The target was the nucleotide exchange factor GrpE from Actinomycetes.

Target sequence: MQDKDFRPLLVDLATGVWRLRDKLGADHHAEDPGKLLKSITRQVNSLSDALADAGVVVQTHTGDRFDAGQSVEVVAFAPSAAVTHETVTETITPTVYIDGHLSQRGQIIVAVPENGAAQTDSEAQR

Starting antibody Fv, numbered sequentially along each chain: VH: EVQLVESGGGLVQPGRSLRLSCAASGFTFSEAKMNWVRQAPGKGLEWVSGIWIKYDYISYADSVQGRFTISRDNGKNSLYLQMNSLRAEDTALYFCAKRSFYEPDLEKAHVWGQGTMVTVSS VL: QSELTQPRSVSGSPGQSVTISCTGSSSDPKAYGVAHWYQQHPGKAPKLLISGDDERPSGVPDRFSGSKSGNTASLTISGLQAEDEADYYCQSLDLKRRTPVFGTGTDVTVL

Folding the sequences together gives this model.
């Protein structure tokens, strides 16, 4: 129960969010949009690093080959001409581990070949 | 707050058609995953059809494939089930159910209507 | 042949625990997605009890718990109360057919 103090992480997150809100304030309309985007990206990456350093791992599944043995929830299958095998096309909710414990099960959409004959994961198709 | 109200049920002869409606309110309809689920009198729940409205992903149970058509009208926040070539085994209470994502309150994410009764009998 | 088998009925006395199983017809543990559990009182619509195998909505009493091992999901009602008398359904996704499937249903009686 008393394993870890997350207050330093919460302060880092609060400060990072405050900086993002400041960068997105109305006074930034005249700034170079490309420079603003890079600045926001660096701040988002810094927040992501703070989470990882505190043992909070956030996993997206988009682009991965679908594996039915994973601890994720498939919430839809979608036909697609762009895939040759079952592929995660979207992560609706990321998987979150806190100190190695599954704290949030990811939720995904799986693209499936529009023509089943293109998929060769099972020889039963041919 | 979140409400799903089914209508369009009734008594019909085999081979005829009915169109069910589900009026939705209290959530972002255009992003929801919607389902029709039926329950024959004294029997269990059976999934019939579903649509994820945002992506227009549609699927049907084998027992209704080719006879039933799910559709929606985002302007009216309404889901529909066109039921053609009705059979006695289609007799059931038909529920409209929703599942929203990005909703942290699971009770609001998973909501059912009260159902509309379809009876297919000679 | 997608089936999720539940016992037809289960009974217990007030304060006791009952467990409802939900077993897929395939022995392949990869054949089904997560399990959800619904409670249905007579004449009422189903209500979510457990999502994603074991996650309880905030409005659901903590005497309801879910778990899953292999191709079997379980719902446990500890400290059984009179209002728990209802039908209970599991629901999962058949990953081969890519469609939702409901369990056969369990009638819980409080003695």
């Amino acid at each position: 129960m008393q394993d870890k103090d997350f207050r330093p992480l919460l302060v880092d997150l609060a400060t990072g969010v405050w900086r993002l809100r400041d960068k997105l304030g109305a006074d930034h309309h005249a700034e170079d949009p490309g420079k603003l985007l890079k600045s926001i990206t660096r701040q988002v990456n810094s927040l992501s690093d703070a989470l990882a350093d505190a043992g909070v791992v956030v996993q997206t599944h988009t682009g991965d080959r679908f594996d039915a043995g994973q601890s994720v929830e498939v919430v839809a299958f979608a036909p697609s001409a762009a895939v040759t095998h079952e592929t995660v096309t979207e992560t609706i909710t990321p998987t979150v581990y806190i100190d190695g414990h599954l704290s949030q099960r990811g939720q995904i959409i799986v693209a499936v070949p529009e023509n089943g004959a293109a998929q060769t994961d099972s020889e039963a198709q041919r | 707050e979140v409400q799903l109200v089914e209508s369009g049920g009734g008594l019909v002869q085999p081979g005829r058609s009915l169109r069910l409606s589900c009026a939705a309110s209290g959530f972002t309809f255009s992003e929801a995953k919607m389902n029709w689920v039926r329950q024959a009198p004294g029997k269990g729940l059976e999934w019939v059809s579903g649509i994820w409205i945002k992506y227009d992903y549609i699927s049907y149970a084998d027992s209704v494939q080719g006879r039933f058509t799910i559709s929606r009208d985002n302007g009216k926040n309404s889901l529909y089930l066109q039921m053609n070539s009705l059979r006695a085994e289609d007799t059931a209470l038909y529920f409209c159910a929703k599942r929203s994502f990005y909703e942290p309150d699971l009770e609001k994410a998973h909501v059912w209507g009260q159902g509309t009764m379809v009876t297919v009998s000679s | 042949q997608s089936e999720l088998t539940q016992p037809r009925s289960v009974s217990g006395s007030p304060g006791q625990s009952v467990t409802i199983s939900c077993t897929g017809s395939s022995s392949d543990p990869k054949a089904y997605g997560v399990a959800h559990w619904y409670q249905q009182h007579p004449g009422k619509a189903p209500k979510l009890l457990i999502s994603g195998d074991d996650e309880r909505p905030s409005g659901v009493p903590d005497r309801f718990s879910g778990s899953k091992s292999g191709n079997t999901a379980s719902l446990t009602i500890s400290g059984l109360q009179a209002e728990d008398e209802a039908d209970y359904y599991c629901q999962s996704l058949d990953l081969k057919r890519r469609t939702p499937v409901f369990g056969t249903g369990t009638d819980v009686t409080v003695l």

All structures and binding outcomes described here were predicted by computation, and none came from an assay.

## Design 1: light-chain K30L

The binder with light-chain K30L was predicted to bind less avidly than the parent sequence, here the starting antibody. In CDR-L1, K30 had formed a salt bridge with target D67 and rested against target A68 and G69. The leucine variant could not be placed reliably, but a hydrophobic side chain probably suited this acidic loop poorly. Lysine was retained.

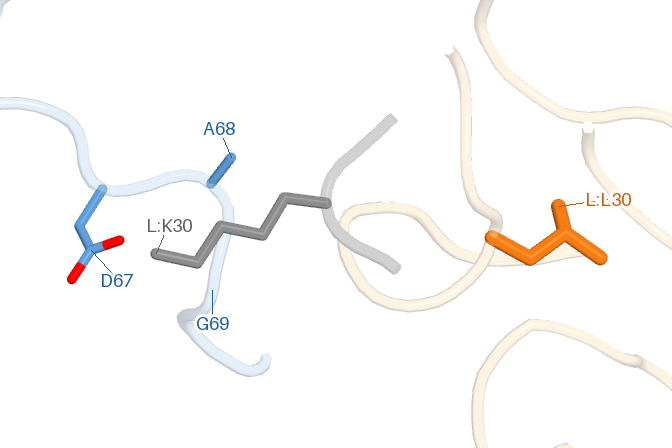
Light-chain K30L overlaid on the parent pose, with the old side chain in gray, the new one in orange, and target D67, A68 and G69 in blue. The close-ups each come from a single predicted structure, whose polar contacts are dashed; the discussion ignores those that don't recur across predictions.

## Design 2: heavy-chain Y57I

The heavy-chain Y57I mutation seemed to help predicted binding. Tyrosine at this CDR-H2 position had lain against target A78 and I109, and isoleucine kept those contacts while adding A76. A compact aliphatic group plausibly fitted these nonpolar strand residues better than a phenol ring did. Y57I became part of the parent sequence.

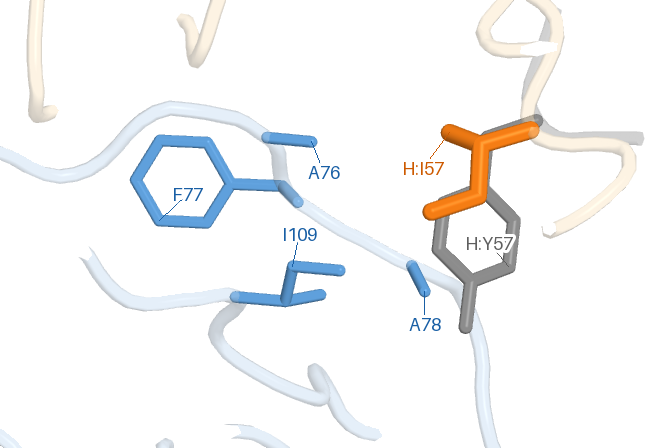
Heavy-chain Y57I beside target A76, F77, A78 and I109.

## Design 3: heavy-chain I57D

With heavy-chain I57D engineered in, the antibody was expected to be a far looser partner. Isoleucine had covered target A76, A78 and I109, whereas the aspartate variant gave no dependable structure. The likely cost was placing a charge against a nonpolar patch with nothing to compensate for its lost water. Isoleucine stayed.

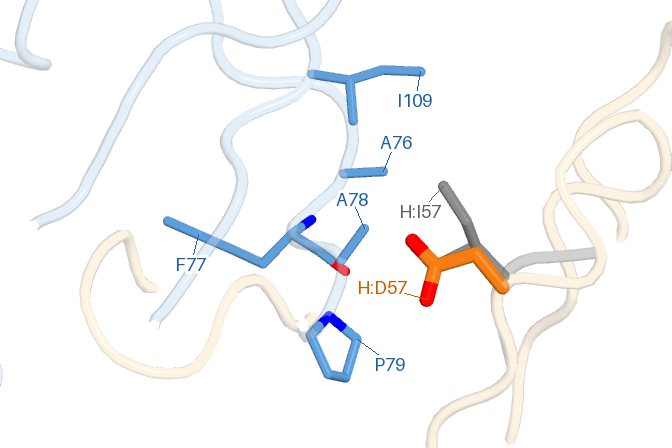
Heavy-chain I57D overlaid on the parent pose, near target A76, F77, A78, P79 and I109.

## Design 4: light-chain D53N

Computed affinity following light-chain D53N turned out essentially unchanged. Aspartate in CDR-L2 had made a salt bridge with target R105, which the neutral asparagine only grazed. The ion pair apparently contributed little, as often happens when water competes for both charges. The mutation was not kept.

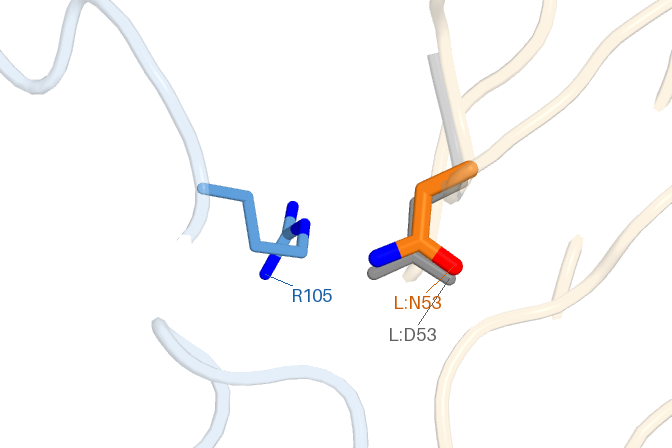
Light-chain D53N next to target R105.

## Design 5: light-chain L93V

The binder with light-chain L93V was expected to bind about as avidly as the parent sequence. Leucine in CDR-L3 had pressed against target V74 and F77, and the shorter valine scarcely reached them. Close packing from this position therefore appeared dispensable, although leucine remained in the parent sequence.

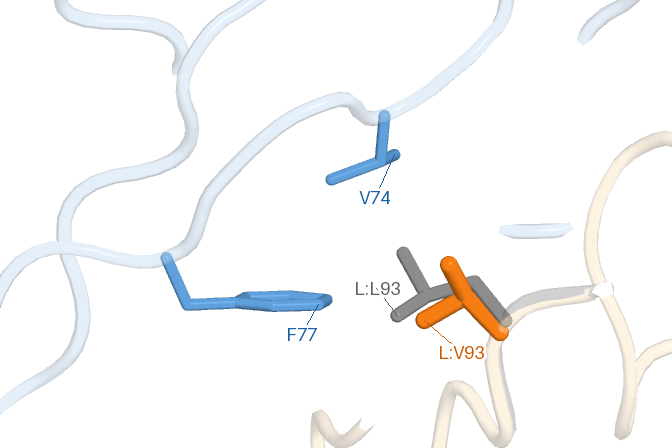
Light-chain L93V facing target V74 and F77.

## Design 6: light-chain L95Y

The light-chain L95Y mutation seemed to do little to predicted binding. Also in CDR-L3, L95 had contacted target V74 and F77. Tyrosine preserved these contacts and extended to target F66 and A68. There was evidently room for a ring, but the wider footprint brought no clear benefit, and the mutation was set aside.

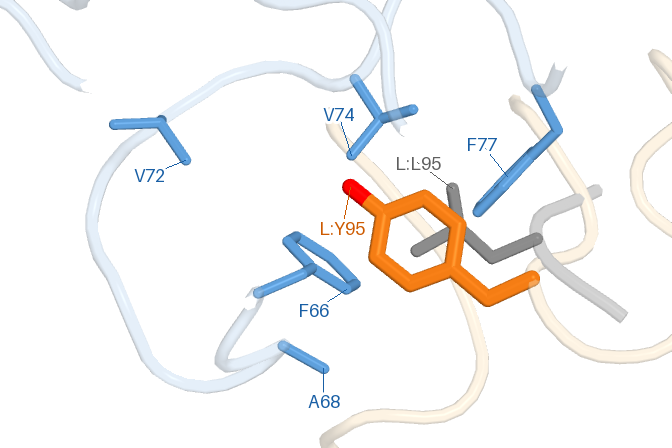
Light-chain L95Y among target F66, A68, V72, V74 and F77.

## Design 7: light-chain L95V

Engineering in light-chain L95V made the antibody a looser partner in the prediction. Leucine had reached target V74 and F77, while the placement of valine was uncertain. Since tyrosine had been tolerated, position 95 probably needed a side chain long enough to meet this hydrophobic patch. Leucine was kept.

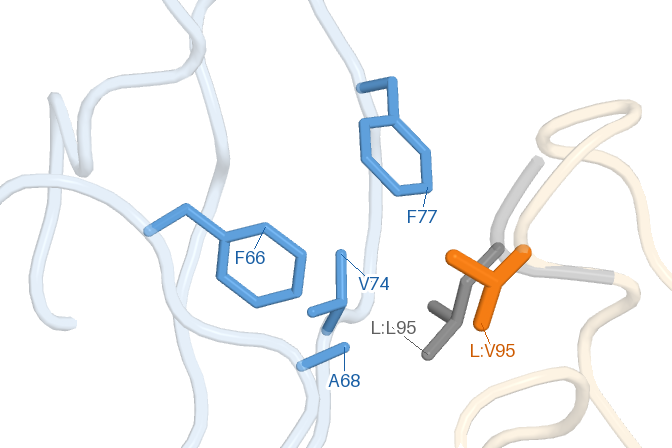
Light-chain L95V with target F66, A68, V74 and F77.

## Design 8: heavy-chain K33L

Modelled affinity following heavy-chain K33L turned out higher. Lysine in CDR-H1 had donated a hydrogen bond to the backbone of target V75. Leucine only brushed that residue, and the antibody shifted on the target. These contacts did not explain the gain, though removing a partly buried charge may have helped. K33L joined Y57I in the parent sequence.

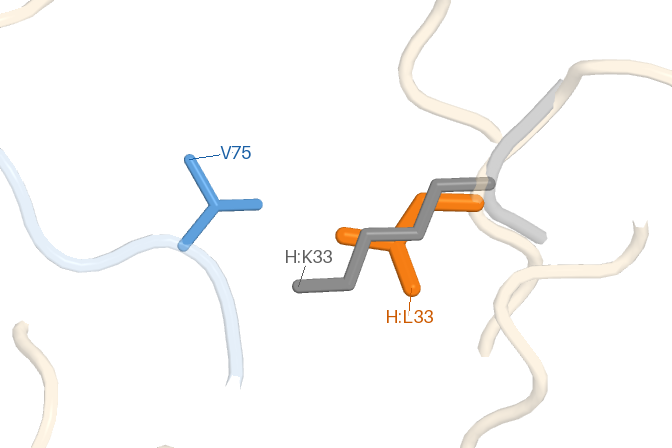
Heavy-chain K33L near target V75.

## Design 9: light-chain D53Y

The binder with light-chain D53Y was predicted to bind roughly as avidly as the updated parent sequence. Tyrosine lay against target R105 in place of the salt bridge. The pose moved, and heavy-chain Y102 lost its packing with target I92. As with asparagine, a negative charge seemed optional here. The mutation was not adopted.

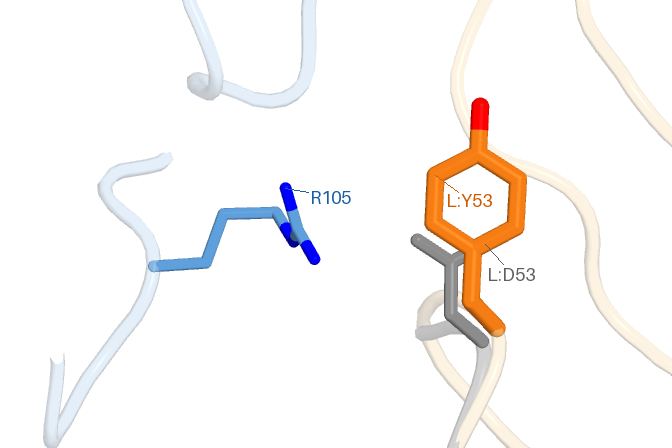
Light-chain D53Y alongside target R105.

## Design 10: heavy-chain R99A

The heavy-chain R99A mutation seemed to hurt computed binding. Arginine in CDR-H3 had formed a salt bridge with target E73, whereas alanine made no consistent contact and the binder changed position. Unlike the pairing at light-chain D53, this one appeared to matter, although the loss of arginine's bulk could also have contributed. Arginine stayed.

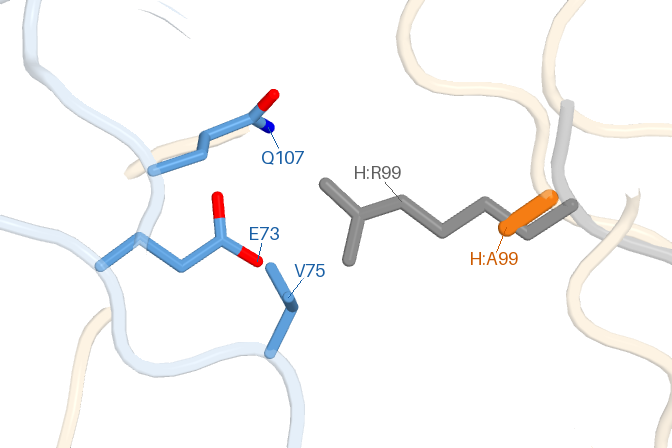
Heavy-chain R99A with target E73, V75 and Q107.

## Design 11: light-chain K30I

With light-chain K30I built in, the target was expected to find the antibody a looser partner. In the current parent sequence, K30 touched target A68 and G69 without its earlier salt bridge. Isoleucine held no lasting contact, the pose shifted, and light-chain L95 came away from target V74. Like leucine, it suggested that a branched hydrophobic group was ill suited here, and it was dropped.

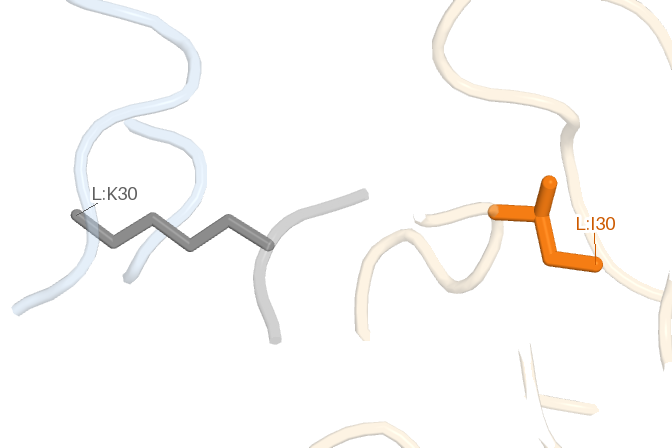
Light-chain K30I with the parent binder overlaid on the new pose and no target residue close enough to draw.

## Design 12: light-chain K30Q

Predicted affinity following light-chain K30Q came out about the same. Despite a shift in pose, glutamine maintained lysine's contacts with target A68 and G69. Taken with the leucine and isoleucine designs, this implied that a flexible side chain with a polar tip mattered more than positive charge. Lysine was carried forward.

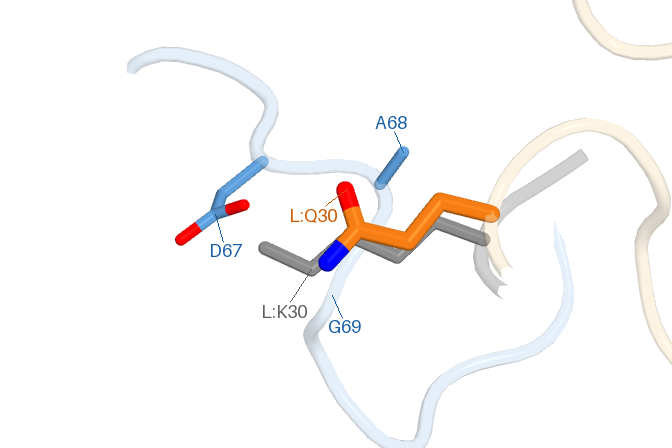
Light-chain K30Q beside target D67, A68 and G69.

## Design 13: heavy-chain Y55F

The binder with heavy-chain Y55F was modelled as binding about as avidly as the parent sequence. The pose moved, but either ring at this CDR-H2 position sat against target E90, I92 and I109. The starting antibody's hydrogen bond from Y55 to target E90 was already absent in the parent sequence, which may explain why the hydroxyl was expendable. Tyrosine was left in place.

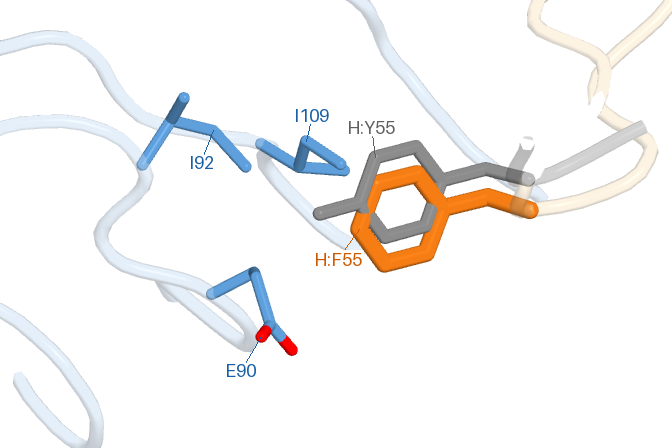
Heavy-chain Y55F with target E90, I92 and I109.

## Design 14: heavy-chain W52L

The heavy-chain W52L mutation appeared to help predicted binding. Tryptophan in CDR-H2 had spanned target V75, A76, I92 and I109, of which leucine retained only I109. As the binder resettled, heavy-chain Y102 gained contact with target T93, and heavy-chain Y55 parted from target I92. The smaller side chain may have allowed a better overall fit, since its own contacts did not account for the improvement. W52L was kept.

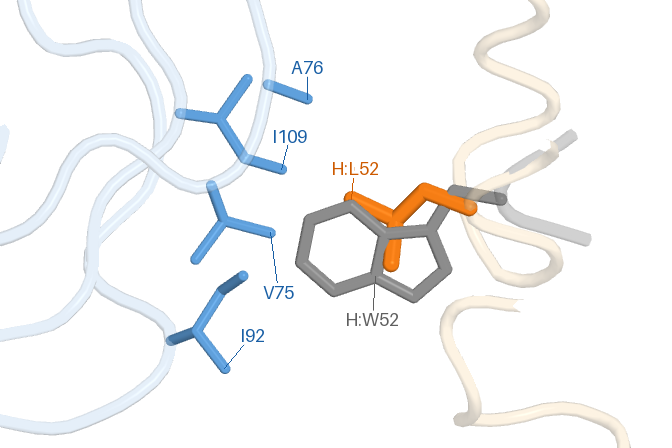
Heavy-chain W52L near target V75, A76, I92 and I109.

## The resulting antibody

The best design carried heavy-chain K33L+W52L+Y57I with an unchanged light chain. It was predicted to bind far better than the starting antibody, and its interface was modelled with moderate confidence.

Final sequence: VH: EVQLVESGGGLVQPGRSLRLSCAASGFTFSEALMNWVRQAPGKGLEWVSGILIKYDIISYADSVQGRFTISRDNGKNSLYLQMNSLRAEDTALYFCAKRSFYEPDLEKAHVWGQGTMVTVSS VL: QSELTQPRSVSGSPGQSVTISCTGSSSDPKAYGVAHWYQQHPGKAPKLLISGDDERPSGVPDRFSGSKSGNTASLTISGLQAEDEADYYCQSLDLKRRTPVFGTGTDVTVL

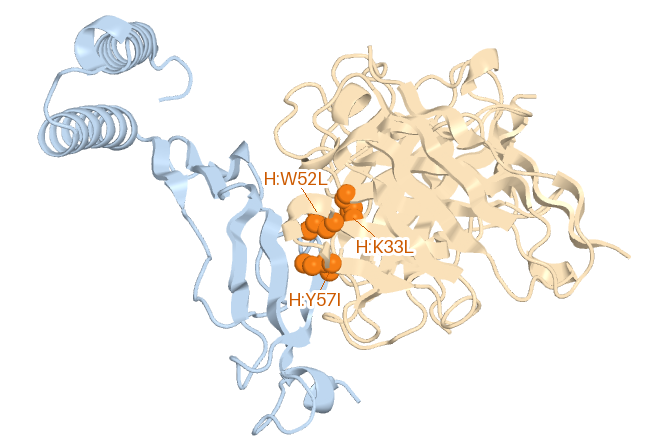
The final complex, with the target in pale blue, the binder in pale orange, and the side chains of heavy-chain K33L+W52L+Y57I as orange spheres.

## What the predictions favored

Against the nonpolar strand surface at target A76, A78 and I109, the predictions favored medium-sized aliphatic residues, namely heavy-chain I57 and L52, beside either tyrosine or phenylalanine at heavy-chain 55. Leucine was preferred to lysine at heavy-chain 33. The patch at target V74 and F77 accepted leucine or tyrosine at light-chain 95, while light-chain 93 tolerated shortening.

Among polar positions, the predictions favored heavy-chain R99 opposite target E73, and lysine or glutamine at light-chain 30, where lysine again paired with target D67 in the final model. Light-chain 53 did not need its charge. Heavy-chain F101 and Y102 and light-chain V34, H36, G52 and R98 also lined the final interface but were never varied.

The substitutions to avoid were, above all, aspartate at heavy-chain 57, and also alanine at heavy-chain 99, valine at light-chain 95, and leucine or isoleucine at light-chain 30.